# A nanobody against a Selenomonas DUF2321 protein

The target was a DUF2321 domain-containing protein from an unclassified Selenomonas, possibly a single domain of it. All structures and binding outcomes here were computed, not measured.

Target sequence: MGYYKNAQVCLNGHATTDDITNTALCSDFCSLCGEKTITACPSCNAPIRGRYHEPTVFCIVNYHPPAYCHHCGNPFPWTQRKLDAAQELVSDMEELSMEEQEKLNKCFPNIIVDTPMTTVSANRVKRYLAKLPDYAGSCLRDIFVDVMSETAKKIIWPS

Starting nanobody, numbered sequentially rather than by an antibody scheme: QVQLQESGGGSVQAGGSLRLSCVASGSTLRLYIMDWYRQAPGKQRELVAGIFTSGVARYGDFVKGRFTISRDNAKNTVYLQMDSLKPEDTAVYYCAAKSYYSVSDEYDYWGHGTQVTVSS

The predicted pose of the binder on its target:
């Protein structure tokens, strides 16, 4: 029977360890970006889920911190920080009306994870980006580089 | 369930200032887009200002630098600082909230409104 380990993750989303019982890997600050680390959801104090451990399975899977807390549903700080950066980027898009900027901003939560609205949201993003210079799409892609849904990526930027 | 309560309205001479507050109870506003609307008698409700979860603000064209929206998530409050008021700004001002994370474009909550009256 498998279970989740507990992780330590910095506020920018870099995991120092996917298993805090590895105390040698724990640190108060991220060696990649300098941000402080946390082991619990800031909203409800539930432990951050780490690596899924299955005793009988040898598995080589890179750990990716969850976007949302499994206990309270709130976004983790690294999720909110990426969405905030996207909101700042959108605020500079003078080609879009105020209403269009809001609609675009509301798409982002549904392109960073797979939801029933991912396809609709990705198509809306694609449609708005068609009105903008190419660098706008590149900047948006960079903000979400490690978290964007593969379904959304294929829709917005077909190979 | 969230309840929104506006305050800070009142009567002021043209050129004066008012600061509106919108305080939420029942839940935190930090995950919400917060907007101020106004409605004068016989006119359609119109967006005055809005503020995203990040603190990015946006304003209706008629505002033109006269108003400033801000939020204080620790106090669960959104403010609208209104400077250089004109008689045309006379209206009932409403605060409204919608979840940034919801796919719906509809506002989840509306306040009861606060009257602003600007005399010549």
């Amino acid at each position: 029977m498998g279970y989740y380990k507990n992780a330590q993750v910095c506020l920018n989303g870099h995991a120092t360890t996917d298993d805090i019982t590895n105390t040698a890997l724990c640190s108060d600050f991220c060696s990649l970006c300098g941000e402080k680390t946390i082991t619990a959801c800031p909203s409800c104090n539930a432990p951050i889920r780490g690596r899924y451990h299955e005793p009988t399975v040898f598995c080589i899977v890179n750990y990716h911190p969850p976007a949302y807390c499994h206990h309270c549903g709130n976004p983790f700080p690294w999720t909110q920080r990426k969405l905030d950066a996207a909101q700042e980027l959108v605020s500079d898009m003078e080609e879009l009306s105020m209403e269009e900027q809001e609609k675009l901003n509301k798409c982002f939560p549904n392109i960073i994870v797979d939801t029933p609205m991912t396809t609709v949201s990705a198509n809306r993003v694609k449609r708005y980006l068609a009105k903008l210079p190419d660098y706008a799409g590149s900047c948006l892609r960079d903000i979400f580089v490690d978290v964007m849904s593969e379904t959304a990526k294929k829709i917005i930027w077909p190979s | 369930q969230v309840q929104l309560q506006e305050s800070g309205g009142g009567s002021v001479q043209a050129g004066g200032s008012l600061r509106l507050s919108c305080v939420a109870s029942g839940s935190t506003l930090r995950l919400y887009i917060m907007d101020w609307y106004r409605q004068a008698p016989g006119k359609q409700r119109e967006l005055v200002a809005g503020i995203f979860t990040s603190g990015v603000a946006r304003y209706g064209d008629f505002v033109k630098g006269r108003f400033t929206i801000s939020r204080d998530n620790a106090k669960n409050t959104v403010y609208l600082q209104m400077d250089s008021l004109k008689p045309e700004d006379t209206a009932v001002y409403y605060c409204a909230a919608k979840s940034y994370y919801s796919v719906s474009d509809e506002y989840d909550y509306w306040g009861h409104g606060t009257q602003v009256t600007v005399s010549s």

The nanobody lay across a mostly helical surface. Its CDR1 reached the target's Pro75 and Lys106, while CDR2 ran along target residues Gln80 to Glu88 and over to Met98 and Glu102. CDR3 set two tyrosines against the target's Leu83 and Pro109. Mutations below are always in the binder, and the residues they contact are the target's.

## The three loops and their footprint

The first variant combined Leu31Ile and Tyr100Val. Leu31 had rested on Pro75, while Tyr100 lay against Leu83, Gln87, Asn105 and Pro109 and hydrogen-bonded to the Asn105 backbone. With these applied, predicted binding fell sharply, and no reliable pose emerged. Valine probably could not fill the ring's space, though Ile31 may have contributed.

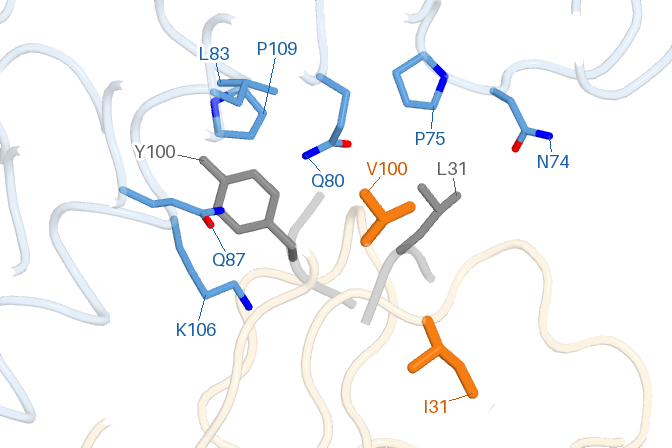
Tyr100Val and Leu31Ile overlaid on the earlier pose near Pro75, Leu83 and Pro109, with old side chains gray, new ones orange and target residues blue. Throughout, dashed lines are the polar contacts of just the one model drawn; the text follows the consensus of the predictions, so the two can differ.

Val56Ser and Arg58Leu replaced a valine touching Gln87 and Glu88 and an arginine that lay on Met98 and formed a salt bridge with Glu102. The pair had a neutral influence on modelled binding and was not kept. Ser56 hydrogen-bonded to Glu88, and Leu58 packed against Ser91, Met98, Gln101 and Glu102, perhaps offsetting the lost salt bridge.

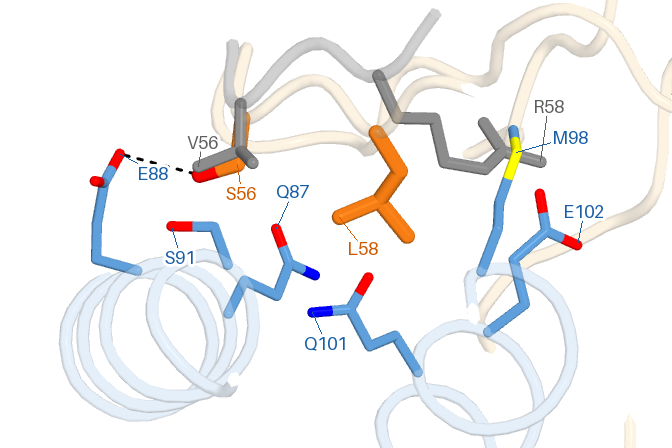
Arg58Leu and Val56Ser beside target Glu88, Met98 and Glu102.

Arg58Thr removed the same arginine, while Asp105Gly removed a CDR3 side chain that only grazed Lys106. Predicted binding trailed the running best by a wide margin, without a trustworthy pose. Glycine may have loosened the loop, or threonine suited position 58 poorly.

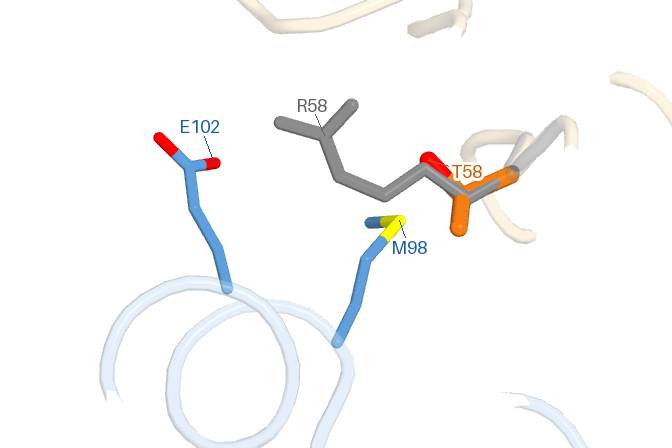
Arg58Thr overlaid on the earlier pose near target Met98 and Glu102.

Next came Phe52His, Tyr100Trp and Asp105Pro. Phe52 had packed against Gln87, Glu102 and Asn105, sharing two partners with Tyr100, whereas the binder's Asp105 was peripheral. Expected affinity decreased steeply, and the complex could not be placed with confidence. A more polar ring, a bulkier ring and a constrained backbone were each plausible causes.

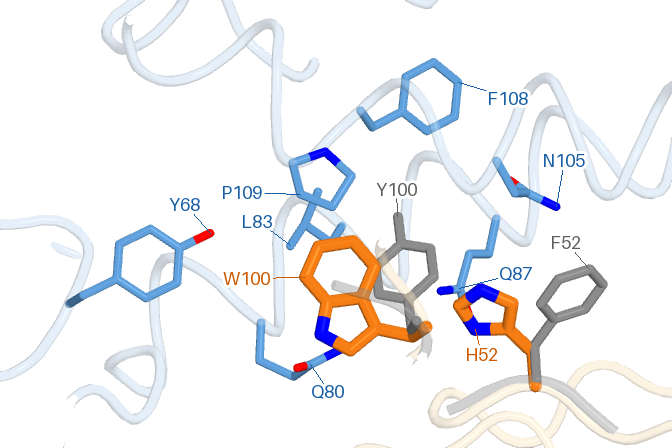
Tyr100Trp and Phe52His overlaid on the earlier pose near target Leu83, Gln87 and Asn105.

Leu31Val and Val103Thr altered the residues resting on Pro75 and Met117, respectively. Computed binding went down. Neither new side chain held a steady contact, and the pose shifted, costing hydrogen bonds from binder Ser99 and Tyr100 while Thr53 and Ser54 found target Asp84. That rearrangement may have mattered more than either local loss.

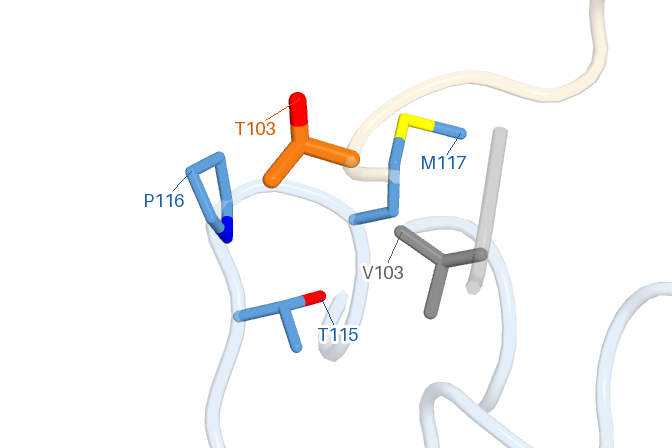
Val103Thr near target Pro116 and Met117, with the old binder overlaid on the new pose.

Leu31Ile was then paired with Tyr100Thr, again changing the Pro75 contact and the ring against Leu83 and Pro109. This variant's predicted affinity decreased greatly, leaving no dependable pose. Threonine, like valine, was probably too short, although both variants also carried Ile31.

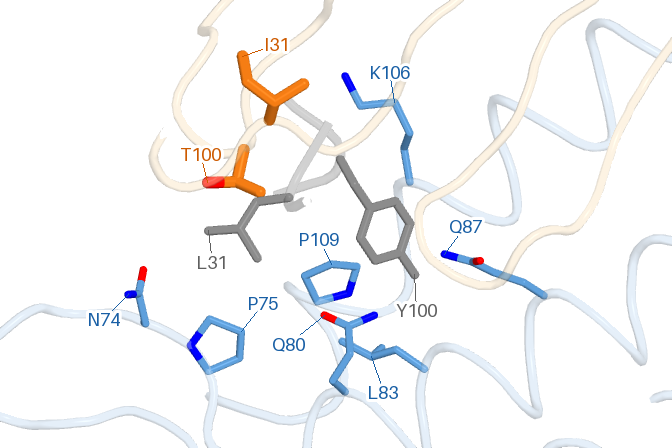
Tyr100Thr and Leu31Ile overlaid on the earlier pose near target Pro75, Leu83 and Pro109.

## The flanks at Pro75 and Met98

Leu31Met and Arg58Ser changed the residue on Pro75 and the arginine spanning Met98 and Glu102. With both applied, predicted binding went up, and this became the running best. Met31 had no persistent partner, and Ser58 kept only Met98. Elsewhere, binder Arg30 hydrogen-bonded to target Asn74, and binder Ile33 and Lys98 packed against Glu102. The gain may have been indirect, since the mutated residues' own contacts did not explain it.

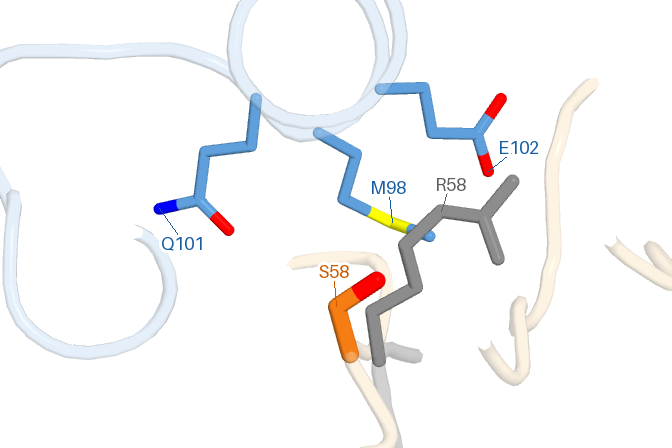
Arg58Ser beside target Met98, Gln101 and Glu102.

On that background, Arg30Thr and Thr53Val replaced residues hydrogen-bonded to Asn74 and Gln87, respectively. The combination strongly disfavored binding in the model. Thr30 only brushed Asn74, Val53 had no stable contact, and neighboring Ser54 lost its backbone bond to Gln87. Valine has threonine's shape without its hydroxyl, suggesting that this spot needed a polar group, though the arginine's loss could also have counted.

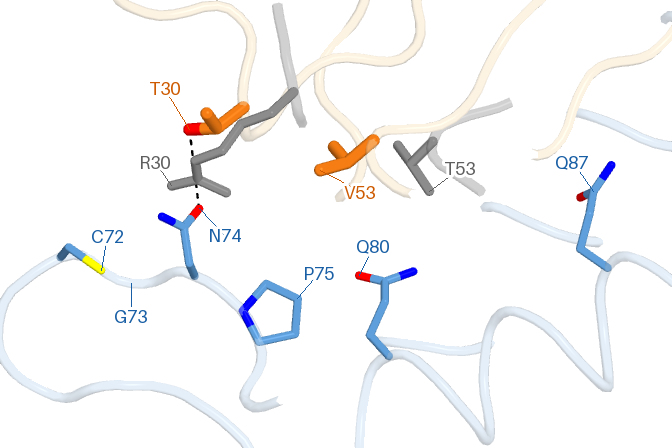
Arg30Thr and Thr53Val near target Asn74, Gln80 and Gln87.

Met31Phe replaced the unengaged methionine, and Ser102Gln changed a residue whose backbone bonded to Lys106. Predicted binding surpassed that of the running best, and both mutations were carried forward. Phe31 packed against Asn74 and Pro75, Gln102 found no lasting partner, and binder Tyr100 gained a hydrogen bond to Gln87. Aromatic rings sit well on proline, making Phe31 the likelier, though unproven, contributor.

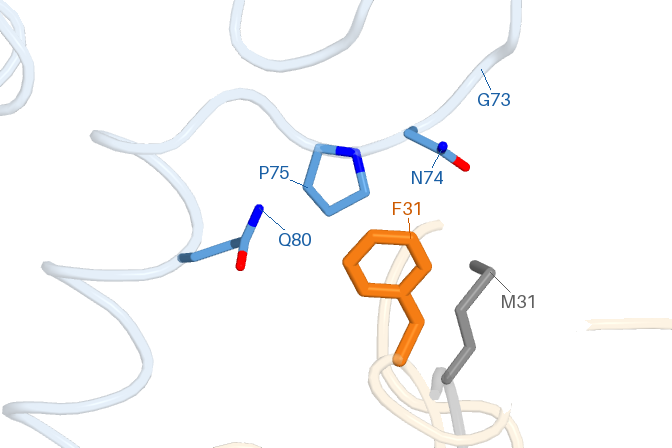
Met31Phe beside target Asn74, Pro75 and Gln80.

## The helical face around Glu102 and Lys106

Ile33Trp, Val56His and Asp108Glu came together. Ile33 had touched Glu102 and Lys106, Val56 lay on Glu88, and Asp108 skimmed Lys106. Expected affinity decreased markedly. Trp33 packed against Glu102 and Asn105, both of which binder Phe52 lost, so the larger ring may have displaced it. His56 bonded to Glu88 and touched Ser91, while Glu108 held no steady contact.

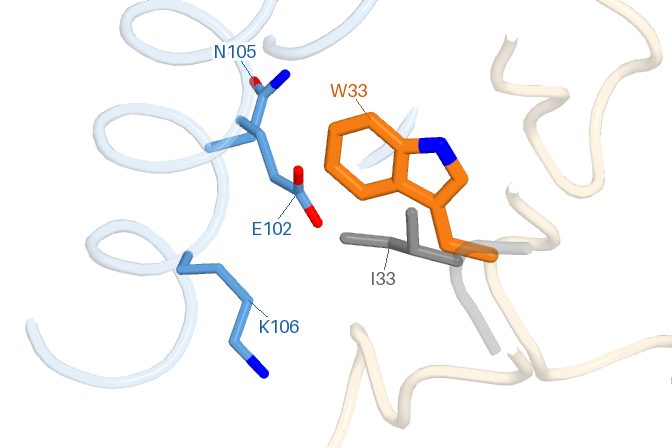
Ile33Trp beside target Glu102, Asn105 and Lys106.

The next variant carried Ser58Arg, Lys98Glu and Tyr101His. Ser58 had touched Met98, Lys98 had formed a salt bridge with Glu102, and Tyr101 had packed against Tyr68, Pro75, Gln80 and Leu83. Computed binding went up, giving a new running best.

The restored Arg58 took over target Glu102, while Glu98 paired with target Lys106, so both charges had partners. His101 hydrogen-bonded to Tyr68 and Gln80 and still touched Pro75. Binder Arg30 also gained a salt bridge to Asp84, and binder Asp35 no longer sat near the like-charged Glu102. Better charge matching was a reasonable explanation, but no single mutation could be credited.

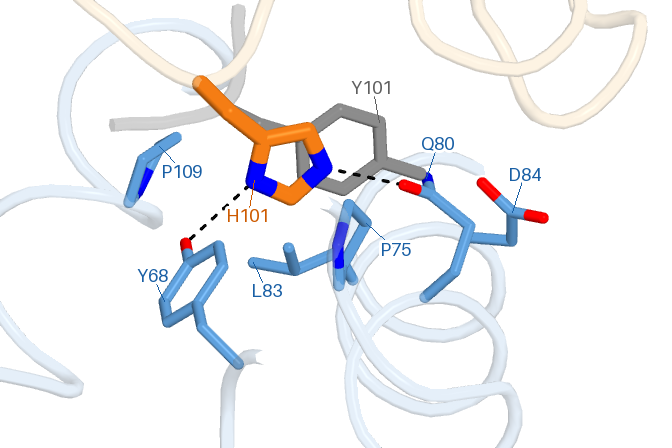
Tyr101His among target Tyr68, Pro75, Gln80 and Leu83.

Phe52Ile and Arg58Thr removed the ring against Gln87, Glu102 and Asn105, along with the arginine on Met98 and Glu102. The variant's predicted affinity decreased drastically, and no credible pose remained. Position 58 had accepted leucine and serine, which cast suspicion on the lost ring, although threonine there had also accompanied an earlier collapse.

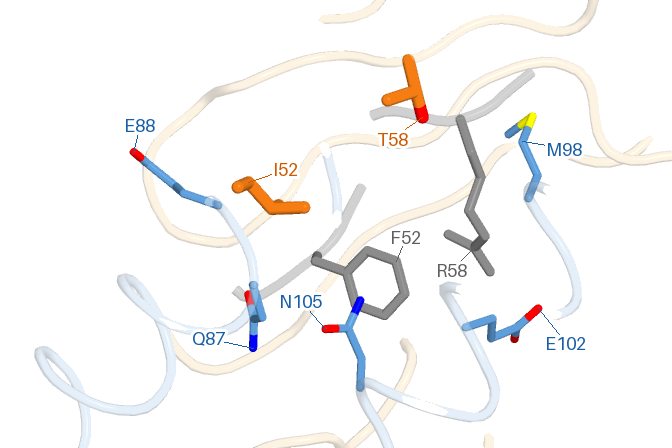
Phe52Ile and Arg58Thr overlaid on the earlier pose near target Gln87, Met98 and Glu102.

## The surface from Tyr68 to Ser91

Val56Ile enlarged the residue on Glu88 and Ser91, and Tyr100Phe removed the hydroxyl from a side chain bonded to Gln87 and the Asn105 backbone. With these applied, modelled binding stayed about flat, and the running best stood. Ile56 kept the same partners, while Phe100 lost both hydrogen bonds but stayed on Leu83 and Pro109. The ring apparently mattered more than its hydroxyl.

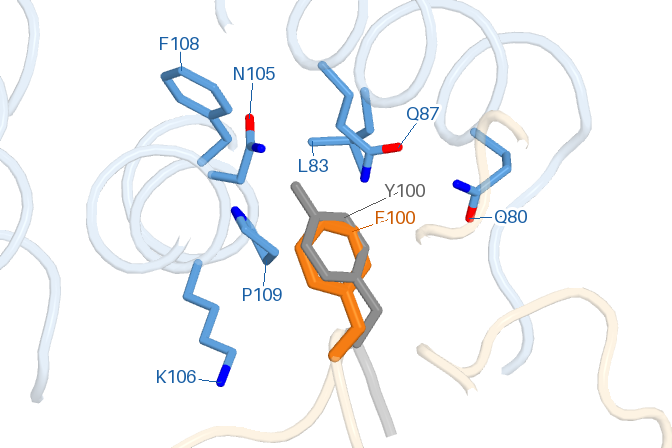
Tyr100Phe near target Leu83, Gln87, Asn105 and Pro109.

Phe31Ala and His101Phe changed the ring covering Asn74, Pro75 and Gln80 and the histidine bonded to Tyr68 and Gln80. Together they disfavored predicted binding. Ala31 scarcely reached Gln80, and binder Arg30 lost its salt bridge to Asp84. Phe101 packed against Tyr68, Pro75, Gln80 and Leu83, but its ring could not make histidine's hydrogen bonds. Either loss could have been responsible.

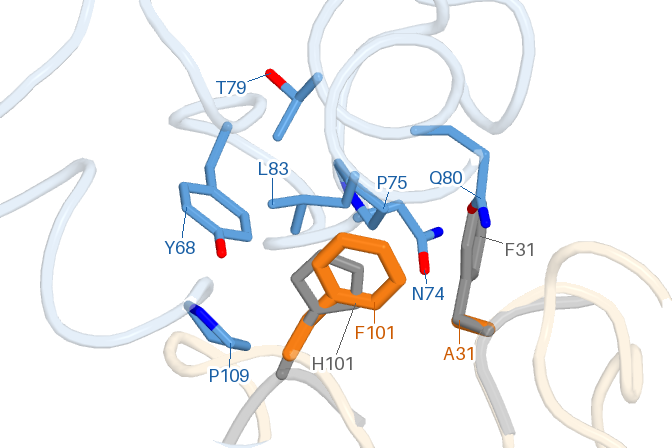
His101Phe and Phe31Ala near target Tyr68, Pro75 and Gln80.

Ile33Val, Phe52Ser and Tyr59Phe followed. Ile33 had rested on Lys106, Phe52 on Gln87, Glu102 and Asn105, and Tyr59 only lightly on Met98. Computed binding fell far behind that of the running best. Ser52 made no consistent contact, Val33 merely grazed Gln87, and Phe59 remained marginal. Binder Ser54 also lost its backbone bonds to Asp84 and Gln87, suggesting that Phe52 had helped seat CDR2.

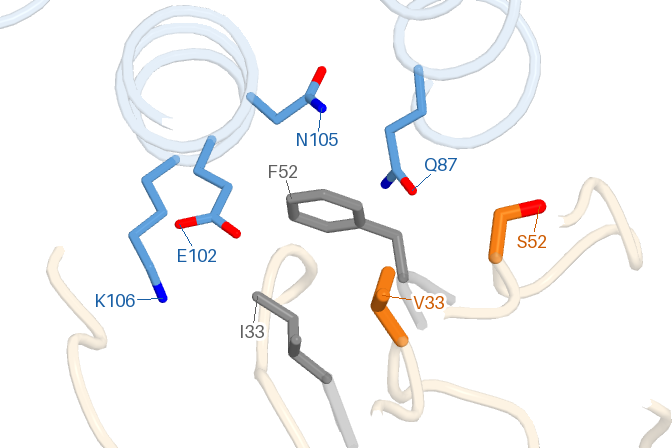
Phe52Ser and Ile33Val near target Gln87, Asn105 and Lys106.

Thr53Leu and Val56Thr replaced a threonine now hydrogen-bonded to Gln80, Asp84 and Gln87 and the valine on Glu88 and Ser91. Expected affinity decreased severely, with no convincing pose. Since position 56 had tolerated serine and isoleucine, the likelier cause was a nonpolar leucine among three polar partners, echoing Val53.

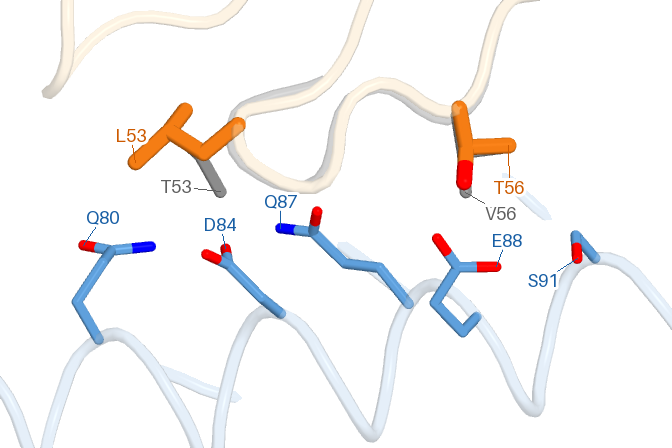
Thr53Leu and Val56Thr overlaid on the earlier pose near target Asp84, Gln87 and Glu88.

Arg30Asn was combined with Tyr100Phe. Arg30 had lain along Gln80 and paired with Asp84, while Tyr100 had its hydrogen bonds to Gln87 and Asn105. Predicted binding went down a long way. Asn30 made only a backbone bond to Asn74, and Phe100 touched Tyr68 and Pro75 as well as Leu83 and Pro109. Because Phe100 had been tolerated alongside Ile56, losing the arginine was the more probable cause.

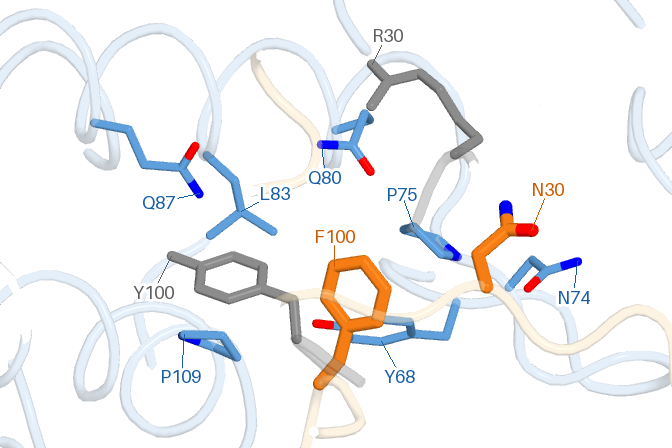
Tyr100Phe and Arg30Asn near target Asn74, Pro75, Gln80 and Leu83.

## What this target wants

The best design overall came from the Ser58Arg, Lys98Glu and Tyr101His variant. It differed from the start by Leu31Phe, Lys98Glu, Tyr101His and Ser102Gln, and had far better predicted binding with a confidently modelled interface.

Final sequence: QVQLQESGGGSVQAGGSLRLSCVASGSTLRFYIMDWYRQAPGKQRELVAGIFTSGVARYGDFVKGRFTISRDNAKNTVYLQMDSLKPEDTAVYYCAAESYHQVSDEYDYWGHGTQVTVSS

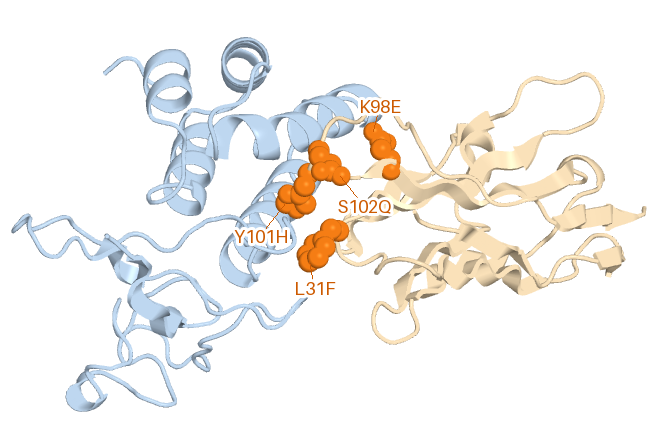
The final complex, with the target pale blue, the binder pale orange and side chains that differ from the start as orange spheres.

The predictions favored aromatic packing around a polar center. On the binder, that meant Phe52 against target Gln87, Glu102 and Asn105, tyrosine or possibly phenylalanine at 100 against Leu83 and Pro109, and Phe31 over Pro75. Binder Thr53 and Ser54 supplied hydrogen bonds around Asp84 and Gln87, and His101 reached Tyr68 and Gln80. Complementary charges completed the interface, with binder Arg30, Arg58 and Glu98 meeting target Asp84, Glu102 and Lys106, respectively. Binder positions 56 and 58 allowed some latitude.

The predictions argued against replacing Phe52, putting small residues or tryptophan at 100, making 53 nonpolar, shortening Arg30, or resizing Ile33. Every variant changed several residues at once, so these preferences remain inferences from combinations.